Researcher: I'm starting from two sequences, a target and an antibody Fv. The target is an ArsR family transcriptional regulator from Chloroflexota, possibly one domain of it.

Target sequence: MTTNEEKKKRTEMLVEMRKERRETVQRAQELLKAQQSARKALERALTGGPHSVPQLAQAVNMPAHEALWHIAAMKKYGIVAEAGTDESGDYYLYRLVKEA

Starting antibody, heavy then light: VH: EVQLVQSGAEVKKPGESLKISCKGSGYRITYYYTGWVRQMPGEGLEWLGIIDPDDSDTKYSPSFQGQVTISVDKSINTAYLHWSSLKASDTAMYFCARQKSILFAGARSTYVLDPWGQGTLVTVSS VL: EIQMTQSPSTLSASVGDRVTITCRASQSIGKGLAWYQQKPGKAPKLLIYKASTLKSGVPSRFSASGSGTEFTLTISGLQPDDFATYYCQQGETKELAFGQGTKVEIK

A model of the two together, with the target as the first chain:
């Protein structure tokens, strides 16, 4: 391997390492945007009135456990609040908090 | 056992004021819109308007804008329909109802009325 | 402003008949349609929402279909309890609108 071949190999390795870092940052940014988009969809679903987590999950096409995680976080931050139970009594209903 | 209970029948003369009530039980009215519906004798159902009891924001049917006032008292879980000056043409049955959101895919809402109050007959005659 | 038109205005039928009521919206409302039953001197009752979903406790002889601007309510095997007035209601917006009603009477 010549000195020029060694330099070329190092350059290619550095380019590949930078590409991997860019892809990692891009994936993290895409995940954050997906989480924000999911919470915005849940908020939109609640603008007309209170709903249960299963109703919200079905409406936004999201697994129920993921919808529950988002609703719990939104409740912690005061974005949503409990609004009684559904007619069966099996599920809590959640409403948007209109004013903090 | 969600219910809406309305005030009793009224017999009034033209020019008198009137406020009829709609009391919720088994739920808090601040969680839902409350709608009012008119039914003139022998006629169909006419949507009058809604109130968001949380902030008292109201919307009226164009046909009824300026003729009635919809209001709420959150502390007693009660909505109201109010005329400052009744006319003979206000003779009708008036219903209140809870307006519920029904979810579709894509987080779209549609709206229904359930439950309804039992109705308040208002008769305005000379 | 979404306007709703029902037909027929009155329908005469016998117990056991199959009856169909139609409702047309002035613009597309997707599946944002509800059906109500009202008996004389009583408040309306919600029967069907989302164009075709029966509310809990509604007999299976009631069915409904439609999307967009045209909708139907069907009662298969009409019973004495079904003689009433039926209303469609658009709920695509928060500002609701009713059809003019269809009275189902004994023939």
């Amino acid at each position: 391997m010549t000195t020029n071949e060694e330099k070329k190999k190092r350059t290619e390795m550095l380019v590949e390492m930078r590409k991997e870092r860019r892809e990692t940052v891009q994936r993290a940014q895409e995940l954050l945007k997906a989480q924000q988009s999911a919470r915005k969809a849940l908020e939109r679903a609640l603008t007309g009135g209170p709903h249960s987590v299963p109703q919200l999950a079905q409406a936004v096409n999201m697994p129920a456990h993921e919808a529950l995680w988002h609703i719990a976080a939104m409740k912690k931050y005061g974005i949503v609040a409990e609004a009684g139970t559904d007619e069966s009594g099996d599920y809590y209903l959640y409403r948007l908090v209109k004013e903090a | 056992e969600v219910q809406l209970v309305q005030s009793g029948a009224e017999v009034k003369k033209p020019g008198e004021s009137l406020k009829i009530s709609c009391k919720g039980s088994g739920y808090r009215i601040t969680y839902y819109y409350t709608g009012w519906v008119r039914q003139m004798p022998g006629e169909g159902l006419e949507w009058l308007g809604i109130i968001d009891p949380d902030d008292s924001d109201t919307k009226y049917s164009p046909s009824f804008q300026g003729q009635v006032t919809i209001s709420v008292d959150k502390s007693i879980n009660t909505a109201y329909l109010h005329w400052s000056s009744l006319k003979a043409s206000d003779t009708a049955m008036y219903f209140c109802a809870r307006q519920k959101s029904i979810l579709f895919a894509g987080a779209r809402s549609t709206y229904v009325l359930d439950p309804w109050g039992q109705g308040t007959l208002v008769t305005v005659s000379s | 402003e979404i306007q709703m038109t029902q037909s027929p205005s009155t329908l005469s039928a016998s117990v056991g008949d199959r009856v169909t009521i139609t409702c047309r919206a002035s613009q597309s409302i997707g599946k944002g349609l509800a059906w109500y039953q009202q008996k004389p001197g009583k408040a309306p009752k919600l029967l069907i929402y989302k164009a075709s979903t029966l509310k809990s406790g509604v007999p299976s002889r009631f069915s409904a279909s439609g999307s967009g601007t045209e909708f139907t309510l069907t009662i298969s095997g009409l019973q004495p309890d079904d003689f009433a007035t039926y209303y469609c209601q658009q709920g695509e917006t928060k500002e609701l609108a009713f059809g003019q009603g269809t009275k189902v009477e004994i023939k």

Where does the antibody sit?

Modeller: Almost entirely through its heavy chain, with residues counted straight along each chain. The target offers a helical patch (Arg44 to Gly48, Gln55, Leu56, Ala59, Val60), a loop (Gly49, Pro50, His51) and a strand edge (Ala83, Gly84, Leu93, Arg95), with Glu87 and Lys98 as charged spots nearby. Heavy Tyr31 and Tyr32, in the first loop, meet Ala83, Arg95 and Pro50. Heavy Asp52 and Asp55, in the second, pair with Lys98. In the third, heavy Leu103 fills a pocket between Ala45, His51, Gln55, Leu56 and Ala59.

Researcher: How solid is all this?

Modeller: It is computed, both structures and outcomes: no measured affinity supports any of these binding calls.

Researcher: The first step combines four heavy mutations: alanine in place of Tyr31, leucine in place of Ser101, tryptophan in place of Phe104 and glycine in place of Ser109. Does it hurt binding to the target?

Modeller: Yes, predicted binding suffers badly, and the baseline stays. The model no longer settles on a confident pose, so there are no new contacts to read. In the baseline, Tyr31 lies against Ala83 and Arg95, while Ser101 touches Gly48 and hydrogen-bonds to His51. Alanine is probably too small to replace the tyrosine ring, but four mutations share the blame.

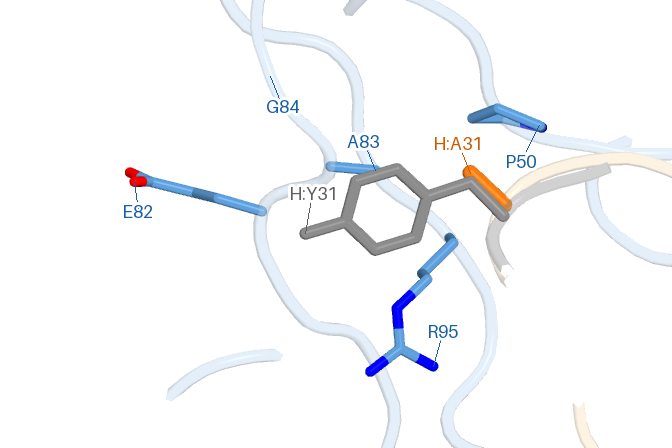
Alanine in place of heavy Tyr31, laid onto the earlier design's pose, near target Pro50, Glu82, Ala83, Gly84 and Arg95; old side chain gray, new one orange, target residues blue. Each close-up shows one of several predicted models, with close polar atoms joined by dashes; the description keeps to bonds found in a majority of the models.

Researcher: Next, tryptophan in place of heavy Tyr31, with alanine in place of heavy Pro53. Does that leave the antibody binding better or worse than the baseline?

Modeller: Better, by prediction, so both mutations carry forward. Trp31 keeps Ala83 and Arg95 and adds Gly84, plausibly because its aromatic surface is larger. Position 53 has no steady target contact before or after. Nearby, heavy Asp54 gains a salt bridge with target Arg95 and a hydrogen bond to the backbone of Lys98. The two mutations aren't separated.

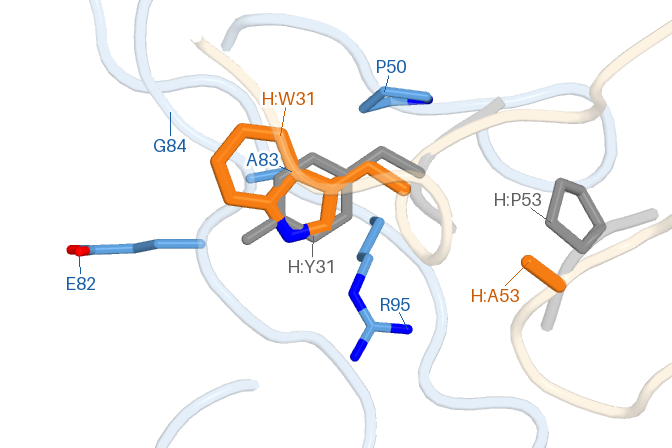
Tryptophan in place of heavy Tyr31 and alanine in place of heavy Pro53, near target Pro50, Glu82, Ala83, Gly84 and Arg95.

Researcher: On that baseline, three heavy mutations: valine in place of Lys100, asparagine in place of Ser109 and phenylalanine in place of Leu113. Do they raise, lower or preserve binding?

Modeller: They preserve it, as modelled, and the baseline stays. Valine has no charge, so the salt bridge from Lys100 to target Glu87 goes. Asn109 gains where Ser109 made only slight contact: it hydrogen-bonds to the backbone of Arg44 and Ala45 and to His51, and rests on Gly48. Position 113 contacts nothing steadily either way. Perhaps the gain and the loss offset each other.

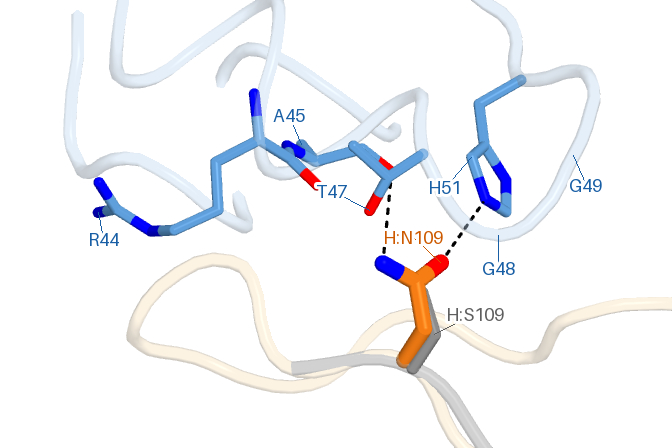
Asparagine in place of heavy Ser109, near target Arg44, Ala45, Thr47, Gly48, Gly49 and His51.

Researcher: Now tyrosine in place of heavy Trp31, tryptophan in place of heavy Tyr32 and proline in place of heavy Ser101. How does this variant fare?

Modeller: It is predicted to fare worse, so the baseline stays. Tyr31 keeps Ala83 but loses Gly84 and Arg95. Trp32 holds Pro50 and adds Leu93, and Pro101 touches Gly48, Gly49 and His51 without the serine's hydrogen bond. New salt bridges reach Lys98 and Glu87, yet don't rescue the design. The smaller ring at 31 may be part of the cost, though the step can't isolate it.

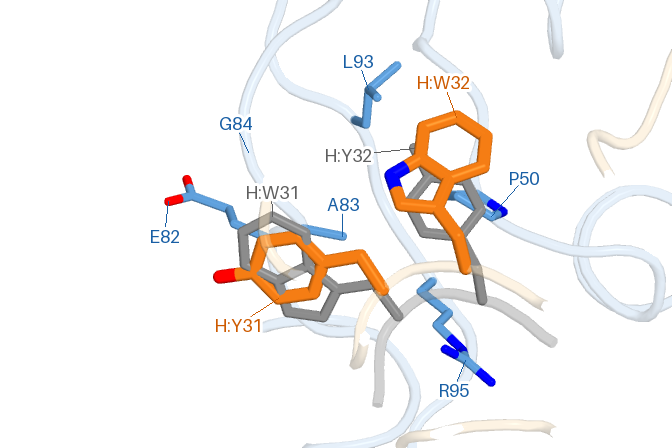
Tyrosine in place of heavy Trp31 and tryptophan in place of heavy Tyr32, near target Pro50, Glu82, Ala83, Gly84, Leu93 and Arg95.

Researcher: Take glutamate in place of heavy Asp52, asparagine in place of heavy Leu103, lysine in place of heavy Phe104 and tryptophan in place of heavy Gly106. Which binds more tightly, this variant or the baseline?

Modeller: The baseline, by a wide predicted margin, and it stays. The variant has no reliable pose. What it puts at risk is clear: Asp52's salt bridge with Lys98, Leu103's greasy pocket and Gly106's backbone hydrogen bond with Ala59. Polar asparagine is a likely poor fit for that pocket, but no single mutation can be singled out.

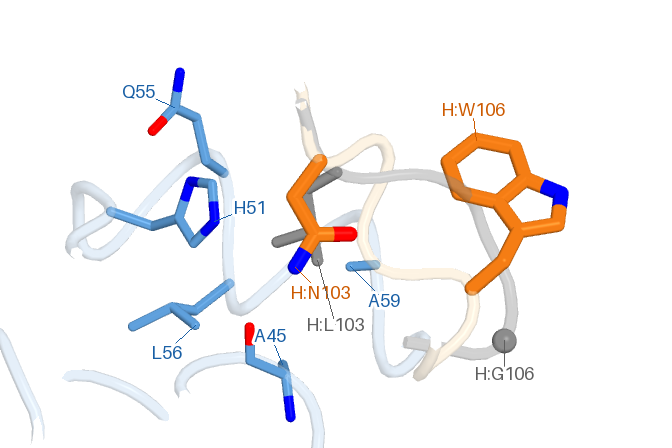
Asparagine in place of heavy Leu103 and tryptophan in place of heavy Gly106, laid onto the earlier design's pose, near target Ala45, His51, Gln55, Leu56 and Ala59.

Researcher: Then aspartate in place of heavy Thr30, leucine in place of heavy Tyr32 and phenylalanine in place of heavy Tyr111. Is this a weaker or stronger partner?

Modeller: Much weaker, according to the model; the baseline stays. Again the pose can't be trusted. Before the change, Tyr32 covers Pro50, Tyr111 lies on Gly48 and Thr30 only grazes Arg95. Leucine lacks the aromatic ring that tyrosine sets against the proline, which may matter, but the three mutations arrive together.

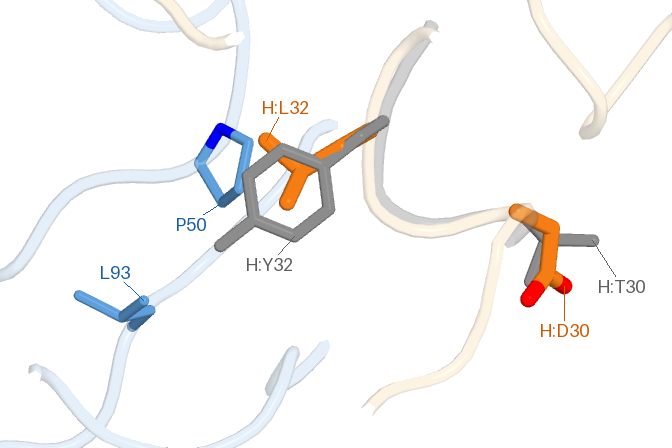
Leucine in place of heavy Tyr32 and aspartate in place of heavy Thr30, near target Pro50 and Leu93.

Researcher: Consider serine in place of heavy Trp31, glycine in place of heavy Tyr33, glycine in place of heavy Leu103 and tyrosine in place of heavy Ser109. Does this hurt binding?

Modeller: Yes, severely, the predictions say, and the baseline stays. No dependable pose emerges. Trp31 and Leu103 are two of the broadest contacts in the baseline, and serine and glycine offer little surface in their place. That is the likeliest reason, although the changes at 33 and 109 are mixed in.

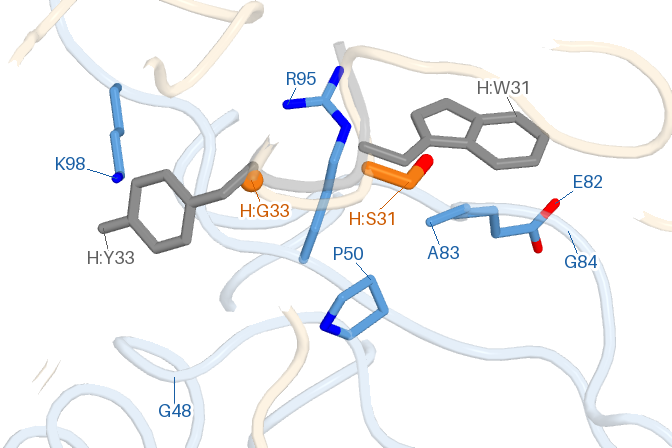
Serine in place of heavy Trp31 and glycine in place of heavy Tyr33, near target Gly48, Pro50, Glu82, Ala83, Gly84, Arg95 and Lys98.

Researcher: What about glutamate in place of heavy Asp54, asparagine in place of heavy Gly106 and leucine in place of light Glu92? Better or worse than the baseline?

Modeller: Neither; predicted binding looks about equal, and the baseline stays. Glu54 keeps the negative charge and the salt bridge with Arg95, and now rests on Lys98. Asn106 loses the backbone hydrogen bond with Ala59, and the Lys100 salt bridge with Glu87 goes too, while Asp55 picks up Lys98. Light position 92 has no steady contact in either design. Keeping the acid at 54 may help explain the tie.

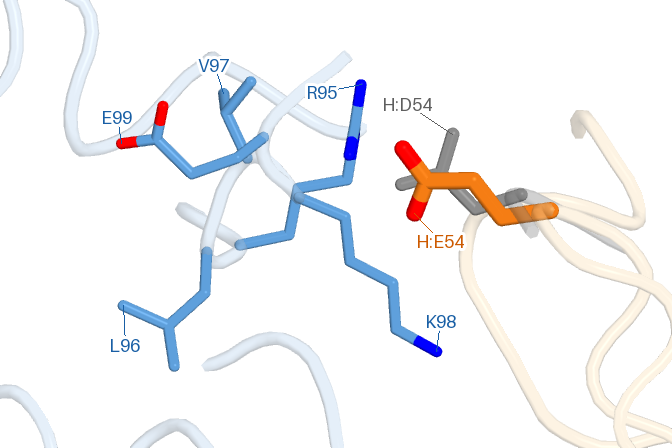
Glutamate in place of heavy Asp54, near target Arg95, Leu96, Val97, Lys98 and Glu99.

Researcher: Phenylalanine in place of heavy Tyr32, with valine in place of heavy Leu103: does that raise, lower or preserve binding?

Modeller: It lowers it, in the model's estimate, and the baseline stays. Phe32 still covers Pro50. Val103 keeps Ala45, His51 and Ala59 but loses Gln55 and Leu56, as a shorter side chain might. That points towards position 103 without proving it, since Asp54 also loses its hydrogen bond to the Lys98 backbone.

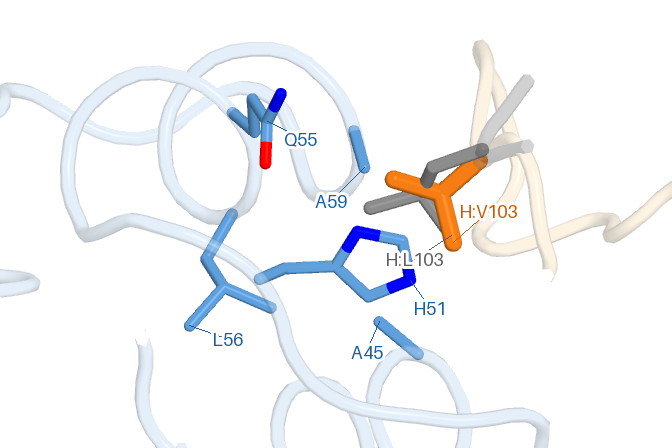
Valine in place of heavy Leu103, near target Ala45, His51, Gln55, Leu56 and Ala59.

Researcher: Next come serine in place of heavy Tyr33, leucine in place of heavy Phe104 and threonine in place of light Lys94. How does this one fare?

Modeller: Better, as predicted, and all three mutations join the baseline. The contacts don't explain why. Tyr33 only grazes Thr47, Gly48 and Lys98, and Ser33 has no steady contact. Position 104 brushes Ala59 either way, and light 94 touches nothing steadily. The Lys100 salt bridge and Gly106 hydrogen bond even disappear, while heavy Ala107 shifts from Ala45 to Ala59.

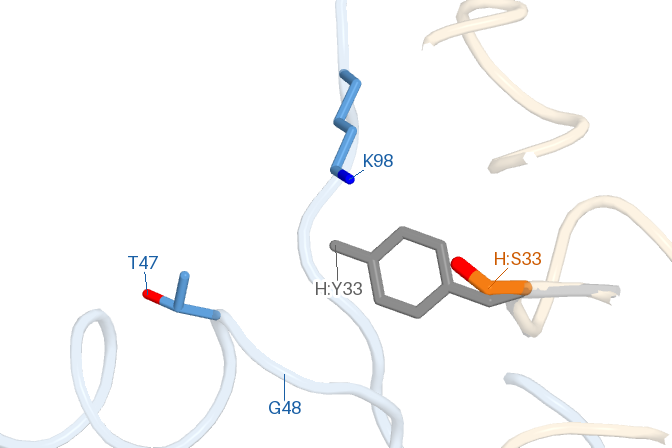
Serine in place of heavy Tyr33, near target Thr47, Gly48 and Lys98.

Researcher: On the updated baseline, aspartate in place of heavy Ser101 and glutamine in place of heavy Leu103. Which binds more tightly?

Modeller: The baseline, by far, on these predictions; it stays. The variant yields no confident pose. Leu103 sits in its mostly greasy pocket and Ser101 against Gly48 and His51. Glutamine is polar where leucine is not, a plausible reason for the loss, but the new charge at 101 could equally contribute.

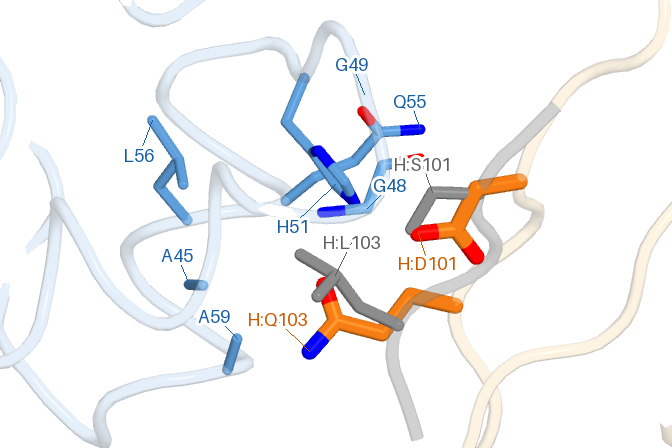
Glutamine in place of heavy Leu103 and aspartate in place of heavy Ser101, near target Ala45, Gly48, Gly49, His51, Gln55, Leu56 and Ala59.

Researcher: Now threonine in place of heavy Ile102, glycine in place of heavy Ala107, asparagine in place of heavy Ser109 and serine in place of light Gly32. A weaker or stronger partner?

Modeller: Stronger, it's predicted, and all four mutations carry forward. Asn109 again hydrogen-bonds to the backbone of Arg44 and Ala45 and to His51, and rests on Gly48. Gly107 keeps its backbone hydrogen bond with Ala59, and Gly106 regains one. Leu103 loses Gln55. Position 102 grazes His51 throughout, and light 32 has no steady contact. The polar reach of Asn109 is a reasonable candidate for the gain, not a proven one.

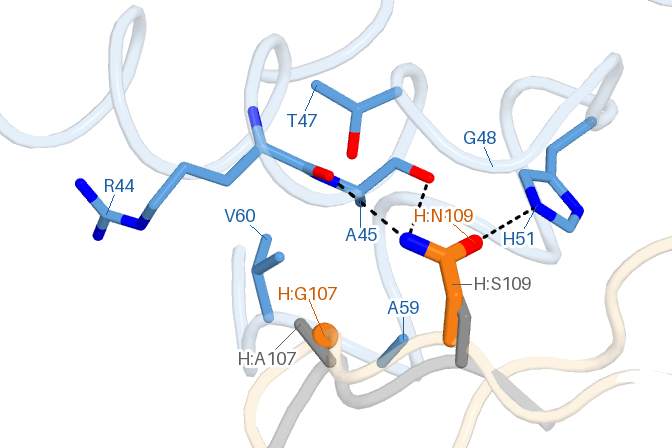
Asparagine in place of heavy Ser109 and glycine in place of heavy Ala107, near target Arg44, Ala45, Thr47, Gly48, His51, Ala59 and Val60.

Researcher: With those in place, phenylalanine in place of heavy Tyr32 and lysine in place of heavy Thr102. Does this hurt binding?

Modeller: No, it's essentially neutral by prediction, and the baseline stays. Phe32 keeps the aromatic contact with Pro50, which may be why losing the hydroxyl costs little. Lys102 still only grazes His51. Elsewhere, Lys100 regains Glu87 and Leu103 regains Gln55, while Trp31 loses Arg95.

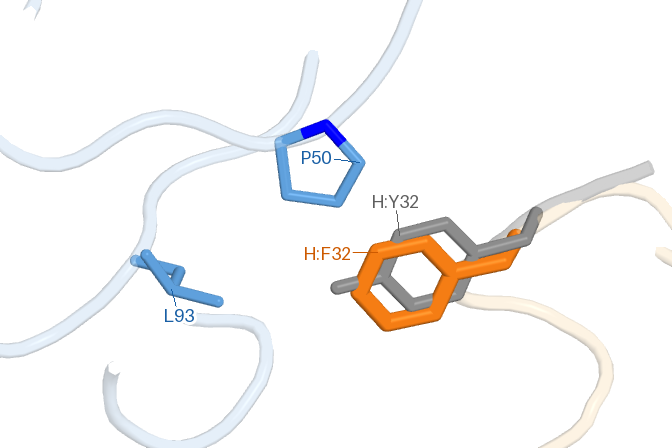
Phenylalanine in place of heavy Tyr32, near target Pro50 and Leu93.

Researcher: Lysine in place of heavy Tyr32, serine in place of heavy Asp54 and arginine in place of heavy Gly107: better or worse?

Modeller: Far worse, the model predicts, and the baseline stays. The pose is not reliable. Tyr32 had covered Pro50, Asp54 had lightly touched Arg95 and Lys98, and Gly107 had bonded through its backbone to Ala59. Arginine brings bulk and positive charge close to target Arg44, a plausible problem, but the other two changes may matter as much.

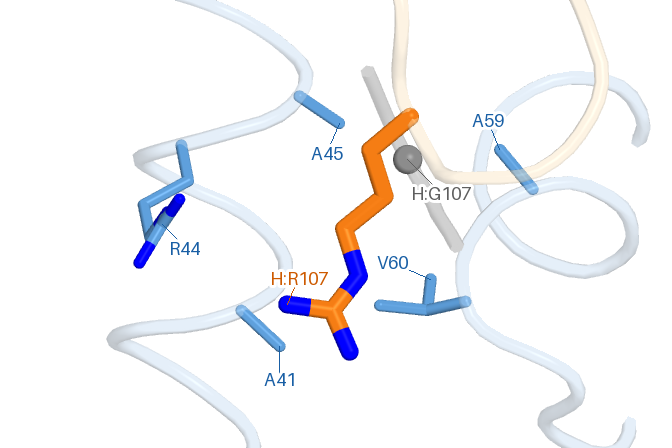
Arginine in place of heavy Gly107, near target Ala41, Arg44, Ala45, Ala59 and Val60.

Researcher: And methionine in place of heavy Trp31, asparagine in place of heavy Asp54, phenylalanine in place of heavy Gly107 and phenylalanine in place of light Ser56. Does this raise, lower or preserve binding?

Modeller: It lowers it sharply, by prediction, so the baseline stays. Met31 keeps Ala83 but loses Gly84 and Arg95. Asn54 loses its slight contacts, and light Phe56 loses a faint one with Glu87. Phe107 reaches Ala41, Arg44 and Val60, but the backbone hydrogen bond with Ala59 is gone. The new greasy contacts evidently don't compensate for the rest.

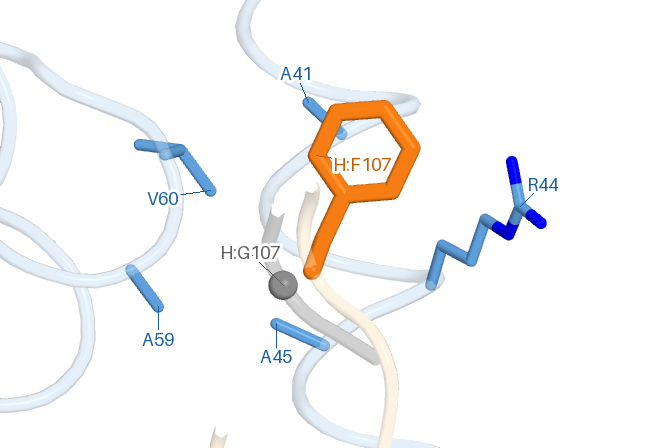
Phenylalanine in place of heavy Gly107, near target Ala41, Arg44, Ala45, Ala59 and Val60.

Researcher: So which design stands at the end?

Modeller: The baseline from the step that brought in Asn109 and Gly107. It is predicted to bind far better than the start, with a confident modelled interface.

Final antibody, heavy then light: VH: EVQLVQSGAEVKKPGESLKISCKGSGYRITWYSTGWVRQMPGEGLEWLGIIDADDSDTKYSPSFQGQVTISVDKSINTAYLHWSSLKASDTAMYFCARQKSTLLAGGRNTYVLDPWGQGTLVTVSS VL: EIQMTQSPSTLSASVGDRVTITCRASQSIGKSLAWYQQKPGKAPKLLIYKASTLKSGVPSRFSASGSGTEFTLTISGLQPDDFATYYCQQGETTELAFGQGTKVEIK

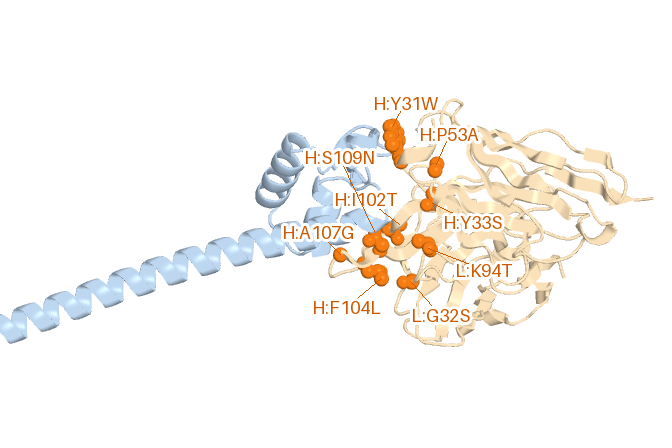
The whole final complex, target pale blue and antibody pale orange, with side chains that differ from the start as orange spheres.

Researcher: What does this target want from a binder?

Modeller: The predictions favor a heavy chain that does these things, bearing in mind that most mutations were tested in groups:

At 31, they favor a broad aromatic, tryptophan above all, over Ala83, Gly84 and Arg95; tyrosine, methionine, serine and alanine all appear in losing steps. At 32, an aromatic suits Pro50: tyrosine stays, phenylalanine seems tolerable, and leucine and lysine sit in steep losses. At 103, leucine suits the greasy pocket; valine appears in a loss, and asparagine, glutamine and glycine in far larger ones.

At 101, small serine is the safest choice seen. At 109, asparagine can hydrogen-bond around Arg44, Ala45 and His51; its two steps were neutral and better. At 107, stay small, since arginine and phenylalanine both came with large losses.

Keep acids at 52 and 54 facing Lys98 and Arg95; glutamate at 54 looks acceptable. The Lys100 salt bridge with Glu87 seems dispensable, as designs without it held level or improved. The light chain makes little contact, so it offers few clear lessons. Above all, avoid trading the aromatic at 31 or the leucine at 103 for something small or polar, and don't assume that added contacts mean tighter predicted binding.